The target is antibiotic biosynthesis monooxygenase from Serratia.

Target sequence: MNHESMADCSANGYIIEVSSFKLPASLSPEAFAVLDKRVEEEFISNQNGFISRDSGISVDNEPRWVNIVKWETLLDADENIYRFTRASAPASVKEYLASIGAEPVELKRYQHTGA

Starting binder: NEENEENEDYLPILAEKMLKDPKLSPEERMKIFKNIFNIQQYAVKMMSEKEKKKFYKKMGELLEYVIEKAKQ

Predicted starting complex, target first:
């Protein structure tokens, strides 16, 4: 286990995962930001291979949220989504999913080119 | 986690609740379905064969619902 974590990082660089969605009009950006931070602290930042996460909201008064997450490997990113969507995930994660509601989530993954 | 051989997939459960909203248009229902399916494609690689079978069965039921509502 320990020797593989460094090898994965060295061999493939890291993965940049960008997800975005429109915030429903009924949800204040401030309230969502608090929930987003809870989800990061309680779940996402504790996942295997997690490197960093930045979140933001659109500057054009269109309420669009973006998450930019760096993972050591693509498998780590996939495993996070798997665990994020299990019934065993924390209540904050379930609240997060419910808050997004029907809004389509755009998700793209990129390999860091300076590995 | 051995105790989570069949860790229940929460996202289709949430999706089913959203799809039943009578105010949705057929287009909105299809968007919800496609969004759920798209997100879960990343998780499918981590699923056991048993989990995959359950997932695709549930998604098939949801798609059938979406199609039926579009005929109305």
């Amino acid at each position: 286990m320990n020797h593989e974590s460094m090898a994965d990082c060295s061999a493939n660089g890291y993965i940049i995962e960008v997800s975005s969605f429109k915030l429903p009009a009924s949800l204040s950006p401030e309230a969502f930001a608090v929930l987003d931070k809870r989800v990061e602290e309680e779940f996402i930042s504790n996942q295997n291979g997690f490197i960093s996460r930045d979140s933001g909201i659109s500057v054009d008064n269109e309420p669009r949220w973006v998450n930019i997450v760096k993972w050591e490997t693509l498998l780590d990113a996939d495993e996070n989504i798997y665990r994020f969507t299990r019934a065993s995930a924390p209540a904050s994660v379930k609240e997060y999913l419910a808050s997004i509601g029907a809004e389509p989530v755009e998700l793209k993954r990129y390999q860091h080119t300076g590995a | 986690n051995e105790e989570n051989e069949e860790n229940e997939d929460y996202l289709p459960i949430l999706a089913e609740k959203m799809l039943k909203d009578p105010k949705l248009s057929p287009e909105e229902r299809m968007k919800i379905f496609k969004n759920i399916f798209n997100i879960q494609q990343y998780a499918v690689k981590m699923m056991s064969e048993k989990e995959k079978k359950k997932f695709y069965k549930k998604m098939g039921e949801l798609l059938e619902y979406v199609i039926e509502k579009a005929k109305q």

All structures here were computed, and every statement about binding is a prediction drawn from a modelled interface, not a measurement.

## Variant 1: p.Lys31Val + p.Lys45Phe

In the binder's second helix, Lys31 grazed target Pro104, and Lys45 formed a salt bridge with target Asp78. With both replaced, predicted affinity was lower. Val31 met target Ala102, Phe45 hardly reached Asp78, and binder Asn35 slipped off Pro104. The new hydrophobic side chains may have offered too little in return, but neither can be blamed alone.

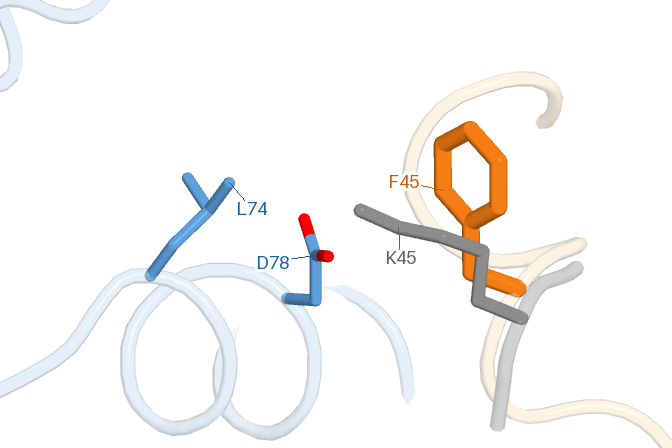
p.Lys45Phe beside target Leu74 and Asp78, with the old side chain gray, the new one orange and target residues blue. Throughout, dashed lines are the polar contacts of just the one model drawn; some don't hold up in repeat predictions, and the text doesn't count them.

## Variant 2: p.Leu24Ala

Leu24, in a binder loop, had no lasting contact with the target. The modelled interface improved with alanine, and this became the parent sequence. Ala24 made no steady contact either, although binder Asn38 gained a hydrogen bond to the backbone of target Val105. Any benefit was presumably indirect.

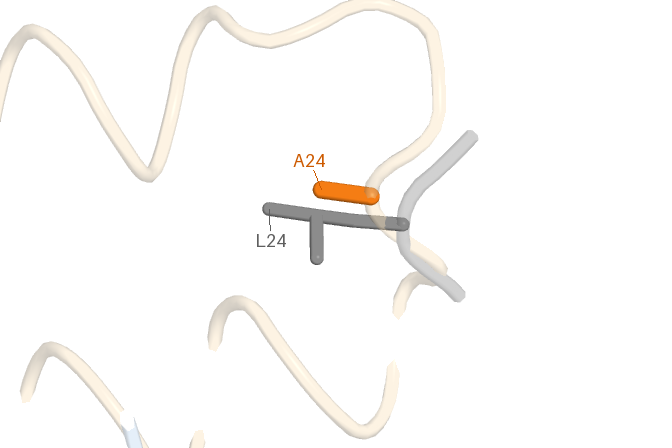
p.Leu24Ala, with the old binder laid onto the new pose and no target residue close enough to draw.

## Variant 3: p.Ala15Leu + p.Gln40Met

Ala15, in the binder's first helix, lacked a steady target partner, while Gln40 in the second hydrogen-bonded to target Thr85. The modelled interaction got weaker. Leu15 found no partner, Met40 touched Thr85 without the hydrogen bond, and binder Asn38 lost its new bond. Lost polar contacts or crowding by the larger leucine could have been responsible.

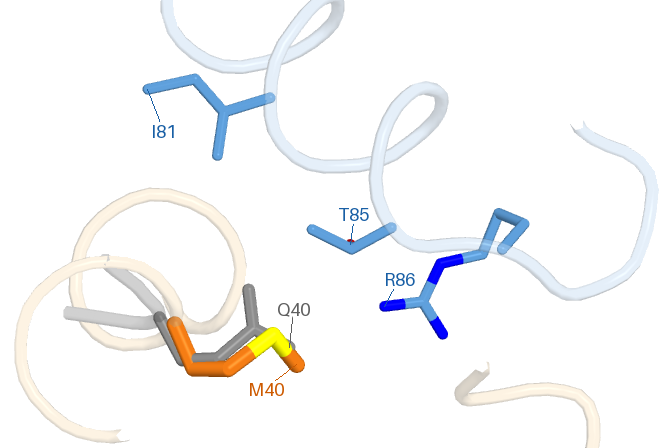
p.Gln40Met with target Ile81, Thr85 and Arg86.

## Variant 4: p.Glu51Lys

Glu51, in the binder's third helix, lay against target Tyr82 and hydrogen-bonded to it. Reversing its charge lowered predicted affinity. Lys51 gave up those contacts and put a positive charge near target Arg86. A carboxylate probably suits this spot because it can accept a bond from the tyrosine hydroxyl without repelling the arginine.

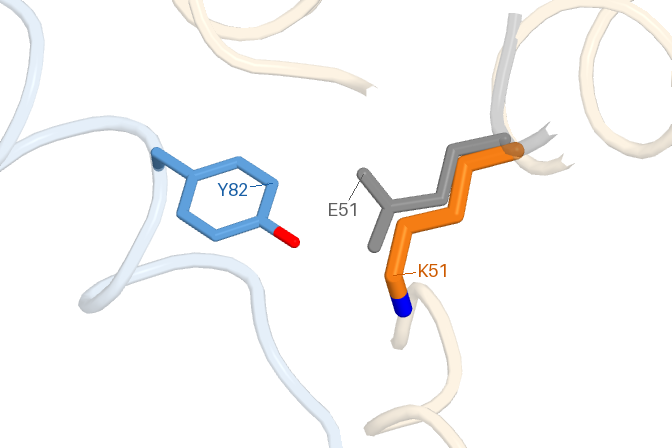
p.Glu51Lys with target Tyr82.

## Variant 5: p.Leu11Glu + p.Glu28Gln

Leu11, in the binder's first helix, rested against target Thr85 and Leu97; Glu28, in the second, had no regular partner. The modelled interface deteriorated sharply. Glu11 only skimmed target Thr85, Arg86 and Ala87, and Gln28 brushed target Ala102. Binder Asp9 also lost its salt bridge to Arg86, and binder Tyr10 its backbone bond to Thr85. Putting a charge into a hydrophobic contact is the likelier cause, though it was not tested alone.

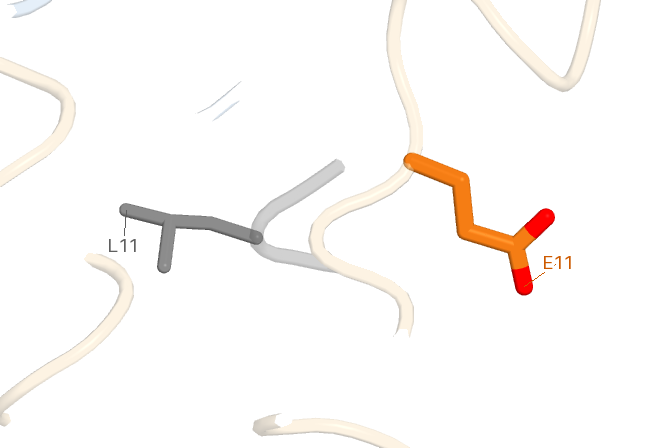
p.Leu11Glu, with the old binder laid onto the new pose and no target residue near enough to show.

## Variant 6: p.Asn38Leu

Asn38, in the binder's second helix, hydrogen-bonded to the backbone of target Val105. Leucine left predicted affinity about the same and was not kept. It leaned on target Pro104 instead, suggesting that the bond was dispensable or that nonpolar contact compensated for it.

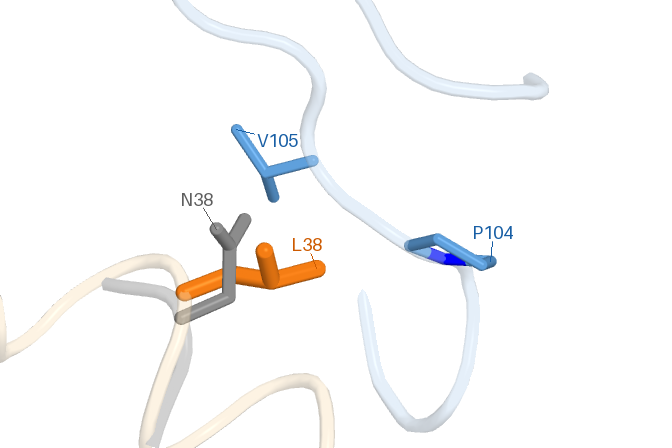
p.Asn38Leu with target Pro104 and Val105.

## Variant 7: p.Tyr10Trp + p.Glu51Ile

Tyr10, in the binder's first helix, touched target Lys94 and shared a backbone hydrogen bond with target Thr85, while binder Glu51 held target Tyr82. Predicted affinity was much lower for this pair. Trp10 preserved the tyrosine's contacts and added target Leu97, but Ile51 lost Tyr82. As with Lys51, that loss is a plausible cause, although the bulky tryptophan may have contributed.

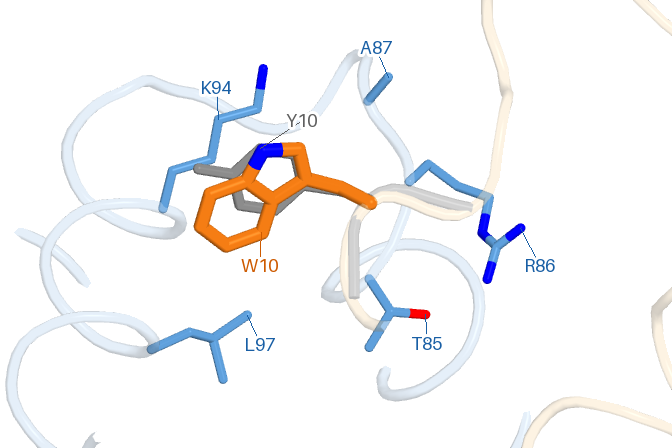
p.Tyr10Trp with target Thr85, Arg86, Ala87, Lys94 and Leu97.

## Variant 8: p.Tyr42Phe

Tyr42, in the binder's second helix, sat against target Ile81, Leu107 and Arg109. Removing its hydroxyl left the modelled interaction essentially unchanged, and the parent sequence stayed. Phe42 reached the same residues, so the ring apparently did most of the work.

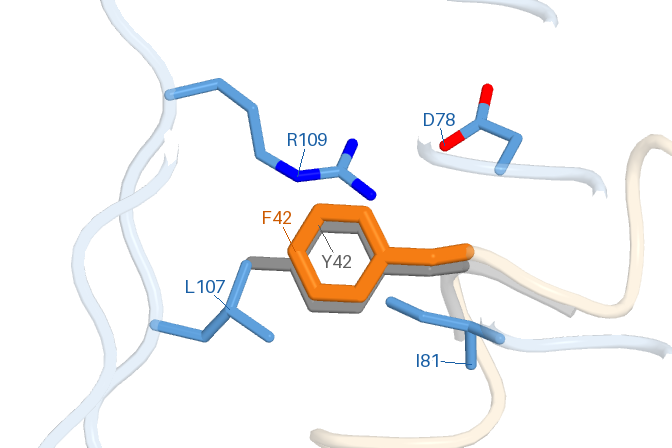
p.Tyr42Phe with target Asp78, Ile81, Leu107 and Arg109.

## Variant 9: p.Tyr42Trp + p.Met47Leu

Binder Tyr42 covered that same patch, and Met47, in the following loop, touched target Tyr82. The modelled interaction got stronger, and both mutations entered the parent sequence. Trp42 retained target Ile81 and Leu107 but not Arg109, while Leu47 stayed against Tyr82.

Elsewhere, binder Tyr10 reached target Arg86 and binder Asn35 bonded to the backbone of target Gly101. Losses included the bond from binder Gln40 to target Thr85 and the contact of binder Leu11 with target Leu97. A broader ring or a less flexible leucine may have fitted the nonpolar surface better, but the credit belongs to the pair.

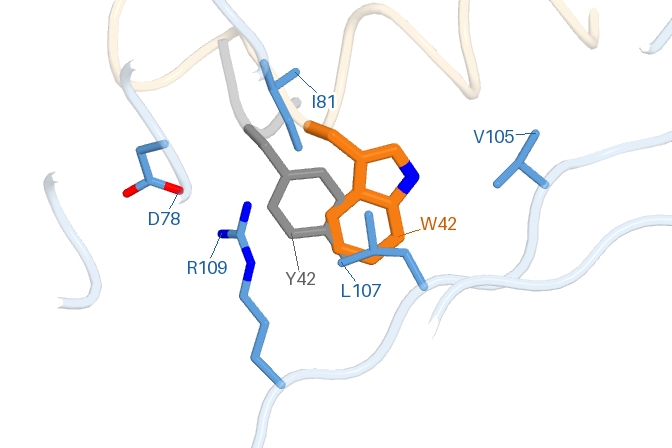
p.Tyr42Trp with target Asp78, Ile81, Val105, Leu107 and Arg109.

## Variant 10: p.Ala24Leu

This mutation restored leucine in the binder loop, where Ala24 made no steady target contact. Predicted affinity was higher, and Leu24 was carried forward. It still had no partner, but binder Lys31 gained a salt bridge to target Glu103, binder Asn35 engaged target Ala102 and Glu103, and binder Asn38 lost its backbone partner. Since the opposite swap had also helped, the effect may depend on the surrounding sequence; direct contacts explain neither result.

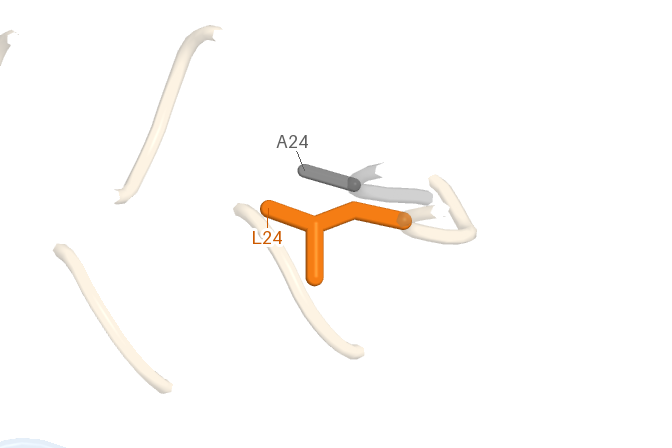
p.Ala24Leu, with no target residue close enough to draw.

## Variant 11: p.Tyr10Gln + p.Met46Arg

Binder Tyr10 lay against target Arg86, Ala87 and Lys94. Met46, at the end of the binder's second helix, nestled among target Leu75, Asp78, Glu79 and Tyr82. Replacing both made the modelled interface deteriorate badly. Yet Gln10 added hydrogen bonds to the target backbone at Phe84 and Arg86, and Arg46 kept methionine's neighbours while forming a salt bridge with Glu79. Despite some losses elsewhere, the contacts do not readily explain the drop. Stripping water from these more polar side chains may have cost more than their bonds repaid.

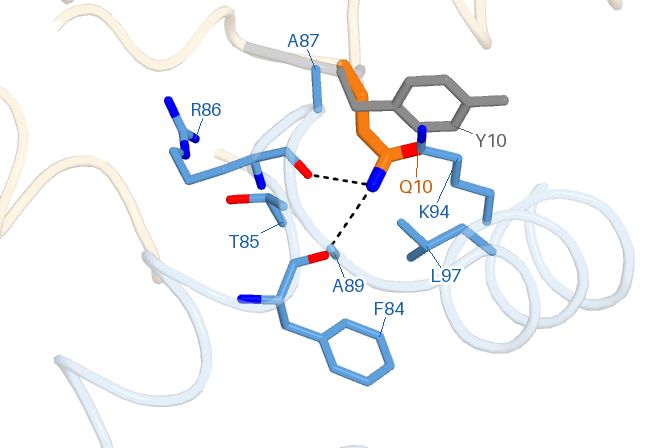
p.Tyr10Gln with target Phe84, Thr85, Arg86, Ala87, Ala89, Lys94 and Leu97.

## Variant 12: p.Asp9Trp

Asp9, just before the binder's first helix, formed a salt bridge with target Arg86. With tryptophan there, predicted affinity was far lower. Trp9 still touched Arg86 and hydrogen-bonded to target Thr85, but the salt bridge was gone, as was the one from binder Lys31 to target Glu103. Extra bulk seemingly could not replace a complementary charge.

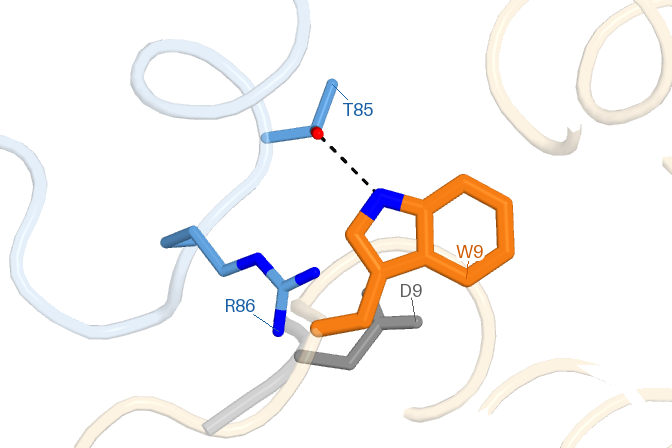
p.Asp9Trp with target Thr85 and Arg86.

## Variant 13: p.Leu11Gln + p.Asn35Phe

Binder Leu11 touched target Thr85, while Asn35, in the binder's second helix, hydrogen-bonded to the backbone of target Gly101 and Ala102. The modelled interaction became much weaker. The binder could not be placed reliably, so its new contacts are unknown. Phenylalanine cannot make asparagine's side-chain bonds, and glutamine is far more polar than leucine; either change could have mattered.

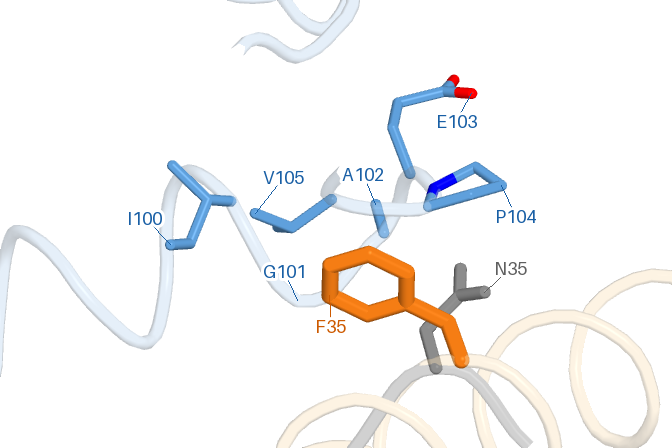
p.Asn35Phe, with the variant laid onto the earlier design's pose beside target residues Ile100 to Val105.

## Variant 14: p.Asn7Arg

Asn7, in the binder's opening loop, made only glancing contact with target Tyr82 and Arg86. Predicted affinity held roughly level, and the mutation was not retained. Arg7 hydrogen-bonded to Tyr82 and, through its backbone, to Arg86. Bonds from a potentially mobile loop may be worth little.

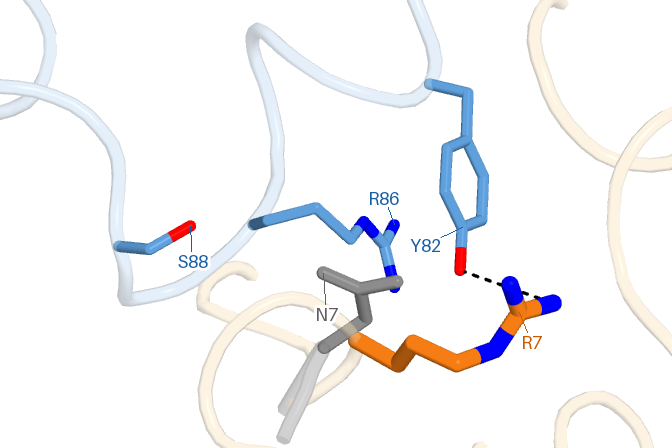
p.Asn7Arg with target Tyr82, Arg86 and Ser88.

## Variant 15: p.Lys45Pro

Binder Lys45 paired with target Asp78 but also lay near the positive target Arg109. Although proline often disrupts helices, the modelled interface fared about the same, and the parent sequence stood. Pro45 scarcely reached Asp78. Perhaps relief from repulsion offset the lost salt bridge.

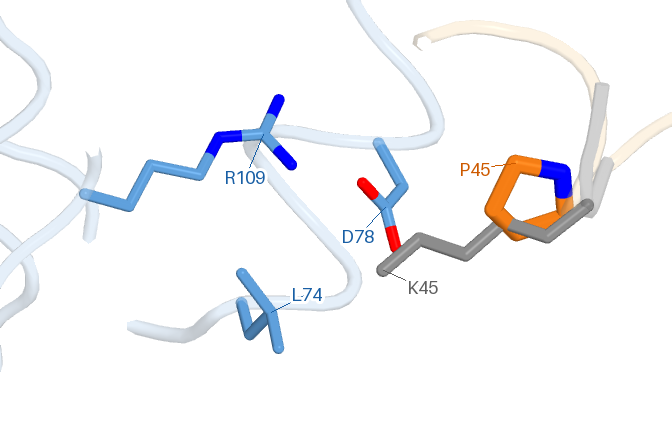
p.Lys45Pro with target Leu74, Asp78 and Arg109.

## Variant 16: p.Lys45Arg

Here binder Lys45, the partner of target Asp78, was exchanged for another positive residue. The modelled interaction was about as strong, so lysine stayed. Arg45 preserved the salt bridge, but the similar result with proline suggests that this position contributed little overall.

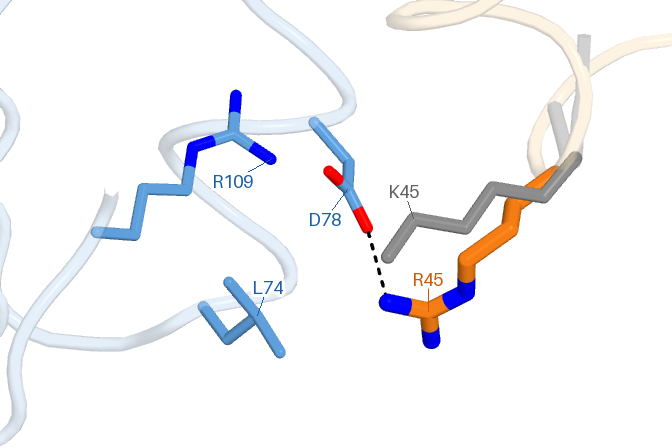
p.Lys45Arg with target Leu74, Asp78 and Arg109.

## The best design and what the target favors

The best design was variant 10, which differed from the start only by p.Tyr42Trp + p.Met47Leu. Its predicted affinity was much higher than the starting binder's, and its interface was modelled with confidence.

Final binder: NEENEENEDYLPILAEKMLKDPKLSPEERMKIFKNIFNIQQWAVKMLSEKEKKKFYKKMGELLEYVIEKAKQ

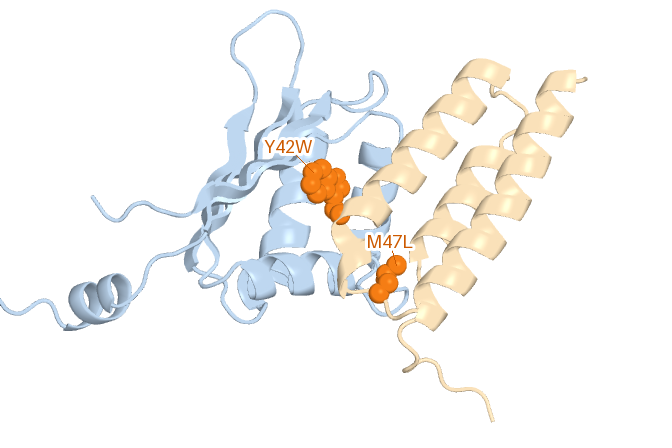
The final complex, with the target pale blue, the binder pale orange and side chains that differ from the start as orange spheres.

The predictions favor hydrophobic side chains against target Leu75, Ile81, Tyr82 and Leu107: an aromatic ring at binder position 42, best as Trp42 together with Leu47, and probably methionine at 46. They also favor acidic residues at binder positions 9 and 51, facing target Arg86 and Tyr82 respectively, each supported by a single mutation. Evidence from paired mutations, which is less certain, supports keeping binder Tyr10 and Leu11 near target Thr85, and binder Asn35 to bond with the target's loop backbone.

Binder positions 7, 38 and 45 tolerated the single changes tried, with no predicted gain. The models argue against removing either key acid or making binder positions 11 and 46 polar, even when the replacement adds a hydrogen bond or salt bridge.